Target, a TlpA family protein disulfide reductase from Nocardiopsis alba (possibly one domain of it): GRILVLNVWASWCGPCRAEQPVLDEVFAEYGDLGVDFLGVNIKDNETAALAYTENKGVEYPSLYDQPGEIPQAFRETVPPRAIPSTLVISPEGEIAARVIGPTTYGQLTGLLDPLVVEYGFGDPQERPRVSEQESAEPEDTEEADDADASDAPRTEADG
Binder, the 90-residue minibinder we started from: MSERLREEFLRRLLAKLERYASPEDREEFERFRARVRGGPVSFVATYEQNGRVSVYLIFPRGLVRVPRNLARYAREVVEEFREFERELRQ

Folding the sequences together gives this model.
């Protein structure tokens, strides 16, 4: 009885690659809140799919379903061959939510949080946060600051 | 696979898992049984990584994982039915 995020993907799918950091971040943040992840790789080459997950550092497992039979089994709920797609499956095994197309952090966490609370897995507002970039104002880095440009060449110039 | 074979698969799966469920696994097995009773299994996916076996039953409106400690027995039933299905078509 845990919440399952099921993600249908392929290594050649650009939007799948674009959403991968979101999936990885939510996976890391929700592990102690009763949420598991499972990928479903479809219409792909298994070697390419394995290389993709190694190169991206994906830590959750995938099923390799090259004919696409798993999405076909859900056809009454999810359009067949919709890549990427994300299903949230309740602890009872029912599809609780679906996202067709790439998901965002706010969208996915918004779907998960009510289930985490309902099933008593914890307080999602106290979950560990993985990304510094959410809290990072521009850290005052030099590339965001004109100060470098204002002082370098003028003090040297003979002119 | 015909609907009759899928029903027989589920029946044999549940019987085998019940036989091999330890006392510690019993509550989880009963929750699993309750979750699968309501619909025909549309597809069965088996996965093995690092010596661990996972078996998933896919339904039109959901997906249920076989309890972890019982997954190897479920895989045996899956293999038996795939072999049986191949023989019927040959």
């Amino acid at each position: 009885g845990r919440i399952l995020v099921l993600n249908v993907w392929a290594s050649w799918c650009g939007p799948c690659r674009a959403e991968q950091p979101v999936l990885d971040e939510v996976f890391a943040e929700y592990g102690d809140l009763g949420v598991d992840f499972l990928g479903v790789n479809i219409k792909d080459n298994e070697t390419a799919a394995l290389a993709y997950t190694e190169n991206k550092g994906v830590e959750y497992p995938s099923l390799y379903d090259q004919p696409g039979e798993i999405p076909q089994a859900f056809r009454e709920t999810v359009p067949p061959r919709a890549i990427p797609s994300t299903l949230v499956i309740s602890p009872e095994g029912e599809i609780a939510a679906r996202v067709i197309g790439p998901t965002t952090y706010g969208q996915l966490t918004g779907l998960l949080d009510p289930l985490v609370v309902e099933y008593g897995f914890g307080d999602p507002q106290e979950r560990p946060r993985v990304s510094e970039q959410e809290s990072a104002e521009p850290e005052d880095t030099e590339e965001a600051d004109d100060a470098d440009a204002s002082d370098a060449p003028r003090t040297e110039a003979d002119g | 696979m015909s609907e009759r074979l899928r029903e027989e698969f589920l029946r044999r799966l549940l019987a085998k898992l019940e036989r091999y469920a330890s006392p510690e696994d019993r509550e989880e097995f009963e929750r699993f049984r309750a979750r699968v009773r309501g619909g025909p299994v549309s597809f069965v996916a088996t996965y093995e990584q690092n010596g661990r076996v996972s078996v998933y039953l896919i339904f039109p409106r959901g997906l249920v994982r076989v309890p972890r400690n019982l997954a190897r027995y479920a895989r045996e039933v899956v293999e038996e039915f795939r072999e049986f299905e191949r023989e019927l078509r040959q």

TlpA-like proteins are thiol-disulfide oxidoreductases built on the thioredoxin fold. The patch that matters here mixes greasy and acidic surface. In the starting model, the binder's Phe43, on its first strand, packed against the target's Glu69 and Ile70. Tyr47, further along that strand, covered Pro61, Leu63 and Tyr64. On the second strand, Tyr56 sat on Leu38 and Leu63, and Ile58 on Ile70 and Phe74.

Around that core were polar contacts. Binder Arg35, on helix 2, hydrogen-bonded to the backbone of target Pro91 and lay against Glu92. Arg65, on strand 3, paired with Asp36. The backbones of binder residues Arg61 and Leu63 hydrogen-bonded to those of target Ile95 and Gly93, and the backbone of Pro60 hydrogen-bonded to Thr77.

Every structure and every outcome in this talk was computed by a model; nothing was measured, and whether any of these proteins truly binds is unknown. Each variant was compared with the baseline, meaning the best design up to that point. As each pair of names comes up, try to guess the result.

## Variant 1: G38R + L63I

These replacements fell at the end of helix 2 and on strand 3. Together they outperformed the baseline in silico, and the pair became the new baseline.

Leu63 had packed on the target's Leu6. Ile63 packed on Ile89 instead, and kept the backbone hydrogen bond with Gly93. Gly38 had no steady contact with the target, and neither did Arg38. One greasy contact had been exchanged for another, so the contacts don't fully explain the gain. A positive charge near an acidic surface may have helped, but the two replacements were never separated.

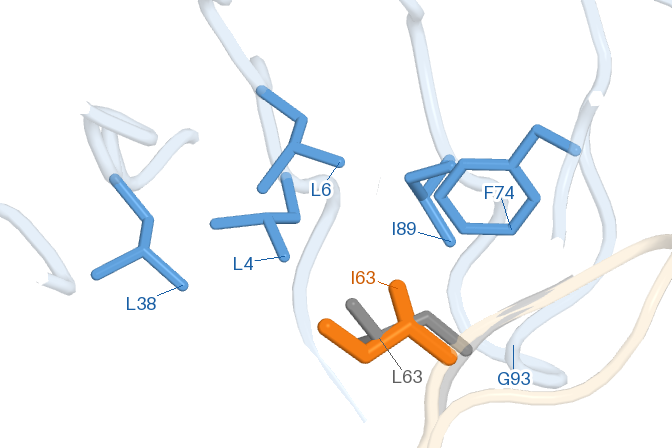
Close-up of L63I, with the old side chain in gray, the new one in orange and target residues including Leu6, Ile89 and Gly93 in blue. These views use one predicted model apiece and draw its polar contacts as dashes; the description keeps to bonds found in a majority of the models.

## Variant 2: P60V

This single replacement was in the loop after strand 2. It underperformed the baseline in silico by a wide margin, so Pro60 stayed.

Pro60 had only grazed the target's Ala73, Phe74 and Ile95. Val60 grazed the same three and Glu76 as well, yet the whole binder shifted in its predicted pose. The side-chain contacts don't account for so large a drop. A plausible reason is that valine lacks the ring that makes proline's backbone rigid, leaving the loop less well held.

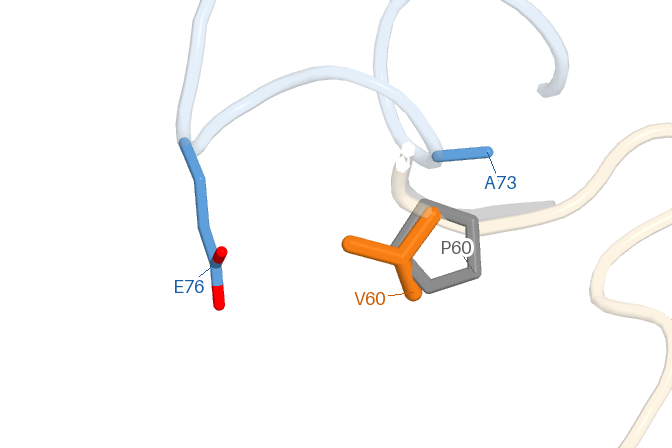
Close-up of P60V, with target residues Ala73 and Glu76.

## Variant 3: F43L

Here an aromatic side chain on strand 1 gave way to a smaller, aliphatic one. In silico, the variant outperformed the baseline, and Leu43 was carried forward.

Phe43 had packed on the target's Glu69 and Ile70, and Leu43 packed on the same two residues. The difference lay elsewhere: the pose shifted, and binder Arg82, on helix 3, now formed a salt bridge with target Glu156. That new pairing of opposite charges may explain the gain, with the smaller leucine allowing the shift.

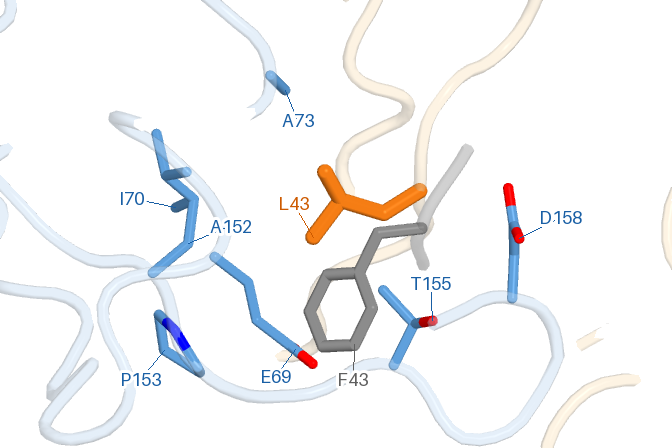
Close-up of F43L, the old binder laid onto the new pose, with target residues including Glu69, Ile70 and Ala73.

## Variant 4: R6L + R35I

Two arginines were replaced by greasy residues, one on helix 1 and one on helix 2. The variant fell far short of the baseline in silico, and both arginines were kept.

Arg6 had no steady contact with the target, and Leu6 had none either. Arg35 was different: in the baseline it formed a salt bridge with target Glu94, whereas Ile35 merely brushed Glu92. The pose moved, and the Arg82 to Glu156 salt bridge went too. Isoleucine has no charge to offer an acidic neighbor, which probably contributed, though R6L was never tested by itself.

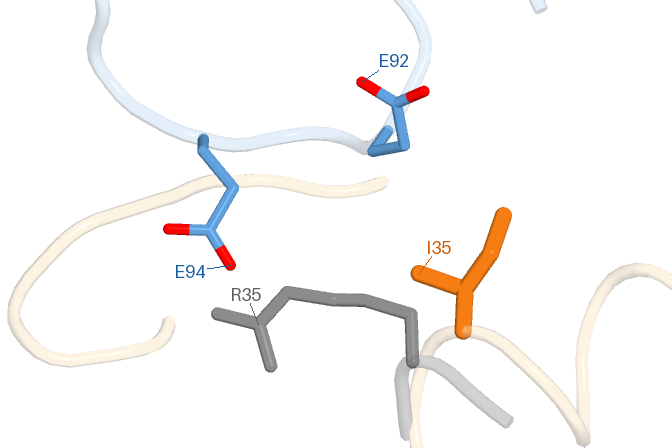
Close-up of R35I, with target residues Glu92 and Glu94.

## Variant 5: M1N + V64Y

One replacement was at the very start of the chain, the other on strand 3. Against the baseline, the pair underperformed heavily in silico and was dropped.

Met1 had lightly touched the target's Asp158 and Gly159; Asn1 had no steady contact. Val64 had skimmed Glu92 and Gly93, while Tyr64 packed on both. So position 64 gained contact, but the pose shifted. Arg35 lost its salt bridge with Glu94 and lay on Glu92 instead, and Arg82 lost Glu156. Binder Arg68 did pick up a salt bridge with Asp36. The bulk of the tyrosine may have displaced better contacts, but the data can't divide the blame between the two replacements.

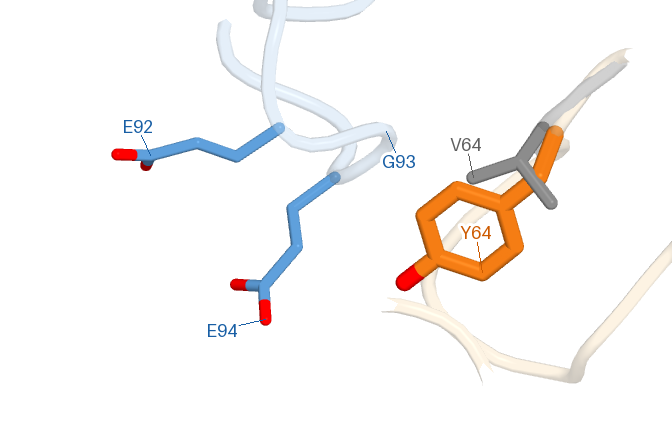
Close-up of V64Y, with target residues Glu92, Gly93 and Glu94.

## Variant 6: M1F + E28P

Position 1 came up again, this time alongside a site on helix 2. The variant underperformed the baseline in silico, though not as severely as the one before, and neither replacement was kept.

Phe1 packed on target Asp158, where Met1 had made only light contact with Asp158 and Gly159. Position 28 had no steady contact before or after. An added contact therefore came with a worse prediction. Proline tends to disrupt helices, so E28P may have been the costly half, but nothing here isolates it.

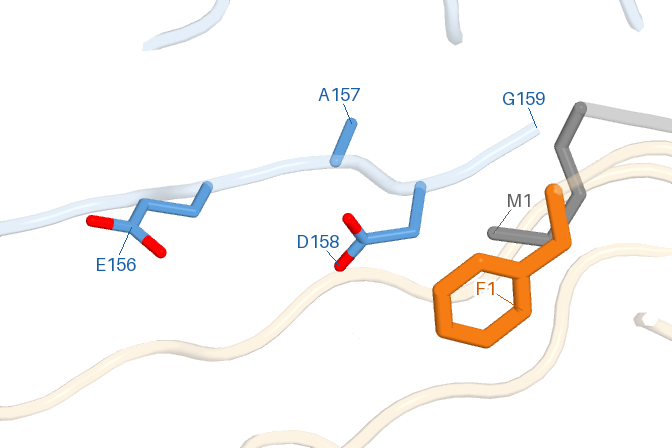
Close-up of M1F, with target residues Glu156, Ala157, Asp158 and Gly159.

## Variant 7: P60F + I63M

This pair revisited the loop proline and the strand 3 isoleucine. It trailed the baseline in silico by a wide margin, and the baseline stood.

Pro60 had made only glancing contacts, with Ala73, Phe74, Thr77 and Ile95; Phe60 packed on Glu76. Ile63 had packed on Ile89, and Met63 reached Leu4 and Leu6 as well, still holding the backbone hydrogen bond with Gly93. Even so, the pose shifted and Arg35 exchanged its salt bridge with Glu94 for packing on Glu92. As with P60V, loss of proline's rigidity may be the root of it, although I63M could have contributed.

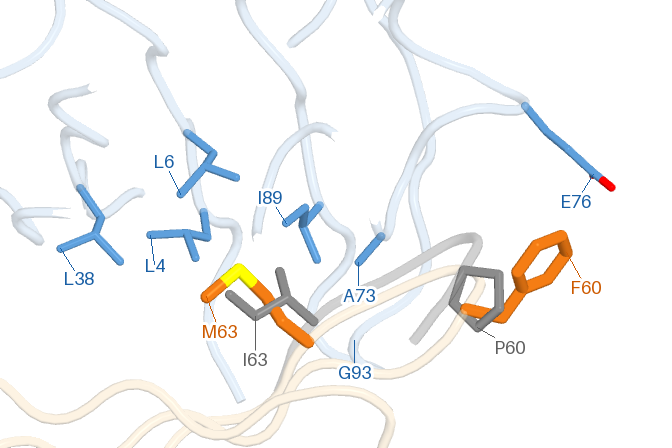
Close-up of P60F and I63M, with target residues including Leu4, Leu6, Glu76 and Ile89.

## Variant 8: I58L

Isoleucine and leucine contain exactly the same atoms, arranged differently. On strand 2, that exchange underperformed in silico by a large amount, and Ile58 remained.

Ile58 had packed on target Phe74. Leu58 packed on both Phe74 and Ile70, so locally it looked richer. But the pose shifted, and Arg82 lost its salt bridge with Glu156. The likeliest reading is that leucine's different shape fitted this spot less well, at the expense of contacts farther away.

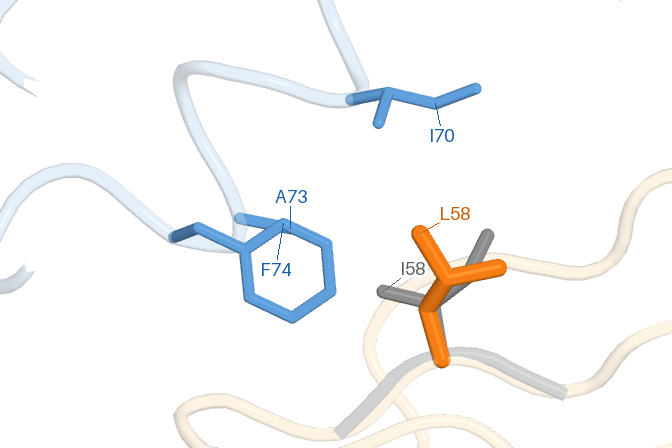
Close-up of I58L, with target residues Ile70, Ala73 and Phe74.

## Variant 9: Q49P

Next came a proline near the end of strand 1. The variant did far worse than the baseline in silico, so Gln49 stayed.

Neither Gln49 nor Pro49 had a steady contact with the target. The pose nevertheless shifted: Arg82 lost Glu156, while Arg35 gained some packing on Glu92. Proline has no backbone N-H to give to a hydrogen bond and limits how the chain can bend, so it probably disturbed the strand itself.

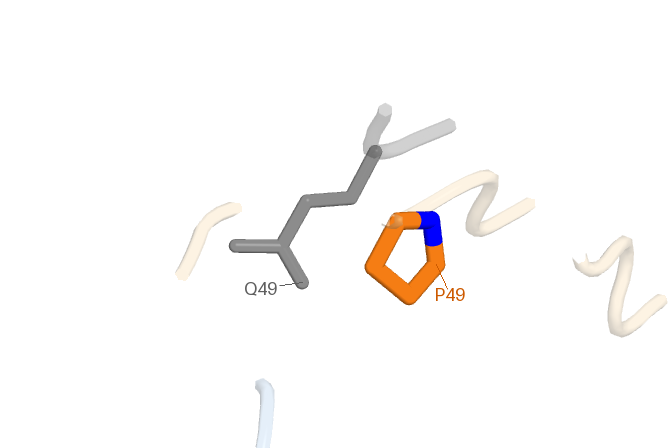
Close-up of Q49P, where no target residue is close enough to be drawn.

## Variant 10: V44A

This replacement trimmed a side chain on strand 1. It underperformed the baseline in silico, and Val44 was retained.

Val44 had touched the target's Ala157 and Asp158 only lightly, and Ala44 had no steady contact at all. The pose shifted, Tyr47 moved onto target Tyr64, and the Arg82 to Glu156 salt bridge disappeared. Alanine's smaller nonpolar surface may simply have left too little to hold the strand in place.

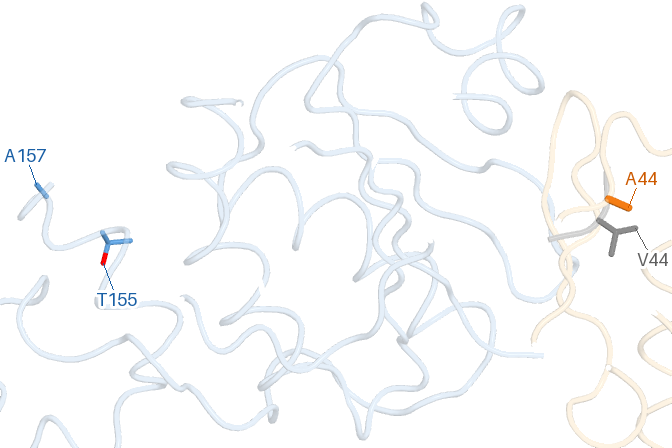
Close-up of V44A, with target residues Thr155 and Ala157.

## Variant 11: K16E + A45V

One replacement reversed a charge on helix 1; the other enlarged a small residue on strand 1. The pair came out behind the baseline in silico and was not adopted.

Position 16 had no steady contact with either side chain. Ala45 had just touched target Leu63, while Val45 packed on Ile70. With the pose shifted, Arg38 came to rest on Glu94, but Arg35 lost its salt bridge there and Arg82 lost Glu156. Valine's extra bulk may have pushed the strand out of register with its surroundings, though K16E can't be excluded.

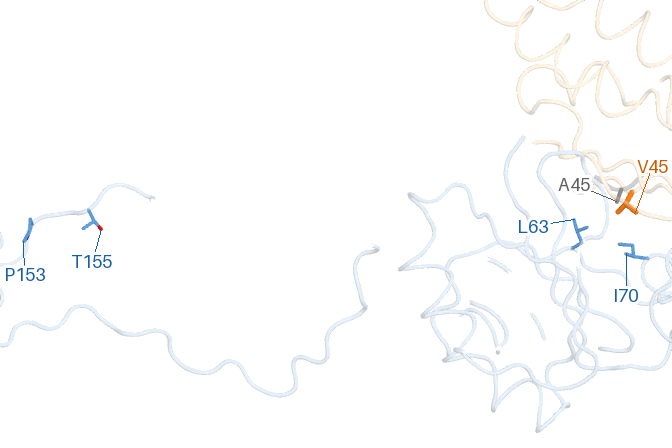
Close-up of A45V, with target residues Leu63, Ile70, Pro153 and Thr155.

## Variant 12: S42L

At the start of strand 1, a small polar residue became a larger greasy one. The variant outperformed the baseline in silico, and Leu42 joined it.

Ser42 had made slight contact with the target's Ala73 and Gly159. Leu42 packed properly on Ala73. A nonpolar side chain against a nonpolar neighbor is a sensible match, and probably the source of the gain.

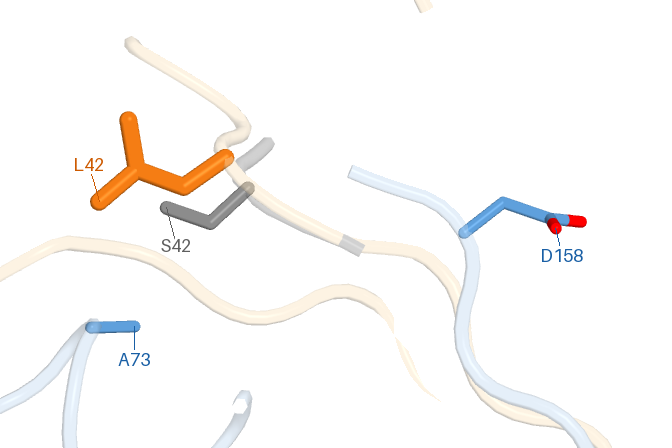
Close-up of S42L, with target residues Ala73 and Asp158.

## Variant 13: Q49P

The same proline replacement returned, now on the updated baseline. Once more it underperformed in silico by a wide margin, and it was set aside.

This time Gln49 had light contacts with target residues Asp148, Ala149 and Asp151, and Pro49 packed on Pro61. That new contact didn't rescue it. The pose shifted, Arg35 and Arg38 both lost salt bridges with Glu94, and Leu42 slid from Ala73 to Glu69. Two different baselines gave the same result, which again suggests a problem with proline in the strand.

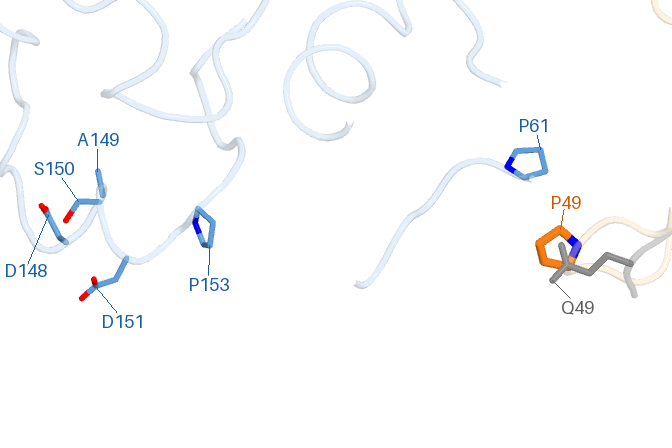
Close-up of Q49P on the updated baseline, with target residues including Pro61, Asp148, Ala149 and Asp151.

## Variant 14: A45L

Position 45 was enlarged again, this time with nothing else altered. The variant underperformed the baseline in silico, and Ala45 was left in place.

Ala45 had lightly touched the target's Leu63, Ile70, Glu156 and Ala157. Leu45 packed on Ile70, but Tyr47 lost its packing on Ser62. The larger side chain probably crowded a tight spot.

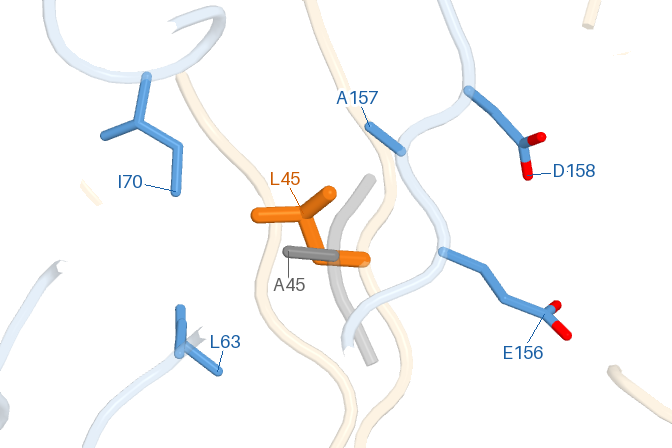
Close-up of A45L, with target residues including Leu63, Ile70 and Glu156.

## Variant 15: V41K + F59R

Both replacements introduced positive charge, one in the loop before strand 1 and one on strand 2. In silico, the variant lagged far behind the baseline, and neither was taken up.

Position 41 had no steady contact before or after. Phe59 had brushed Ala73 and Phe74, whereas Arg59 formed a salt bridge with target Glu94. Yet Arg35 and Arg38 both lost their own salt bridges with Glu94, and Tyr47 lost Ser62. Like charges repel, so a third arginine may have competed with the two already there; V41K's share is unknown.

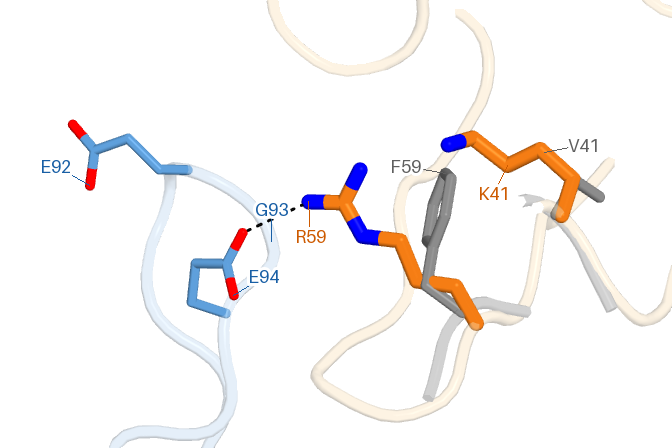
Close-up of F59R and V41K, with target residues Glu92, Gly93 and Glu94.

## The final design

The last baseline was therefore the overall best, carrying G38R, S42L, F43L and L63I. It far outperformed the starting design in silico, with a confidently predicted interface: MSERLREEFLRRLLAKLERYASPEDREEFERFRARVRRGPVLLVATYEQNGRVSVYLIFPRGIVRVPRNLARYAREVVEEFREFERELRQ

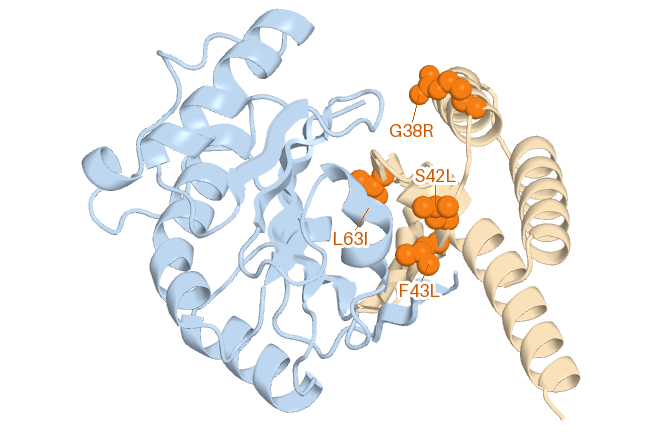
The whole final complex, with the target in pale blue, the binder in pale orange and the side chains that differ from the start as orange spheres.

## What this target wants from a binder

The predictions favor a greasy center with positive charge around it. On strand 1, they favor leucine at 42, against the target's Ala73, and leucine rather than phenylalanine at 43, against Glu69 and Ile70. Position 44 did better with valine than with alanine, and 45 did better small: leucine there cost something alone, and valine did too in company. On strand 2, Ile58 was preferred to leucine. At 63, isoleucine was part of a winning pair and methionine part of a losing one, so that preference is less certain.

The target's acidic residues favor arginine. In the final model, Arg35 and Arg38 pair with Glu94, Arg65 with Asp36 and Arg82 with Glu156. Losing Arg35 went with a large drop, though another replacement came along with it. The other three pairings were never tested by replacing the arginine once it was there. Nor was Glu85, whose negative charge sits close to the target's Asp158 and looks like a remaining weakness.

As for what to avoid, keep proline out of position 49, but keep the one at 60. Be wary of adding another arginine beside Glu94. And don't judge a replacement by its own new contact alone: several gained one while the predicted pose, and the salt bridges that depended on it, slipped away.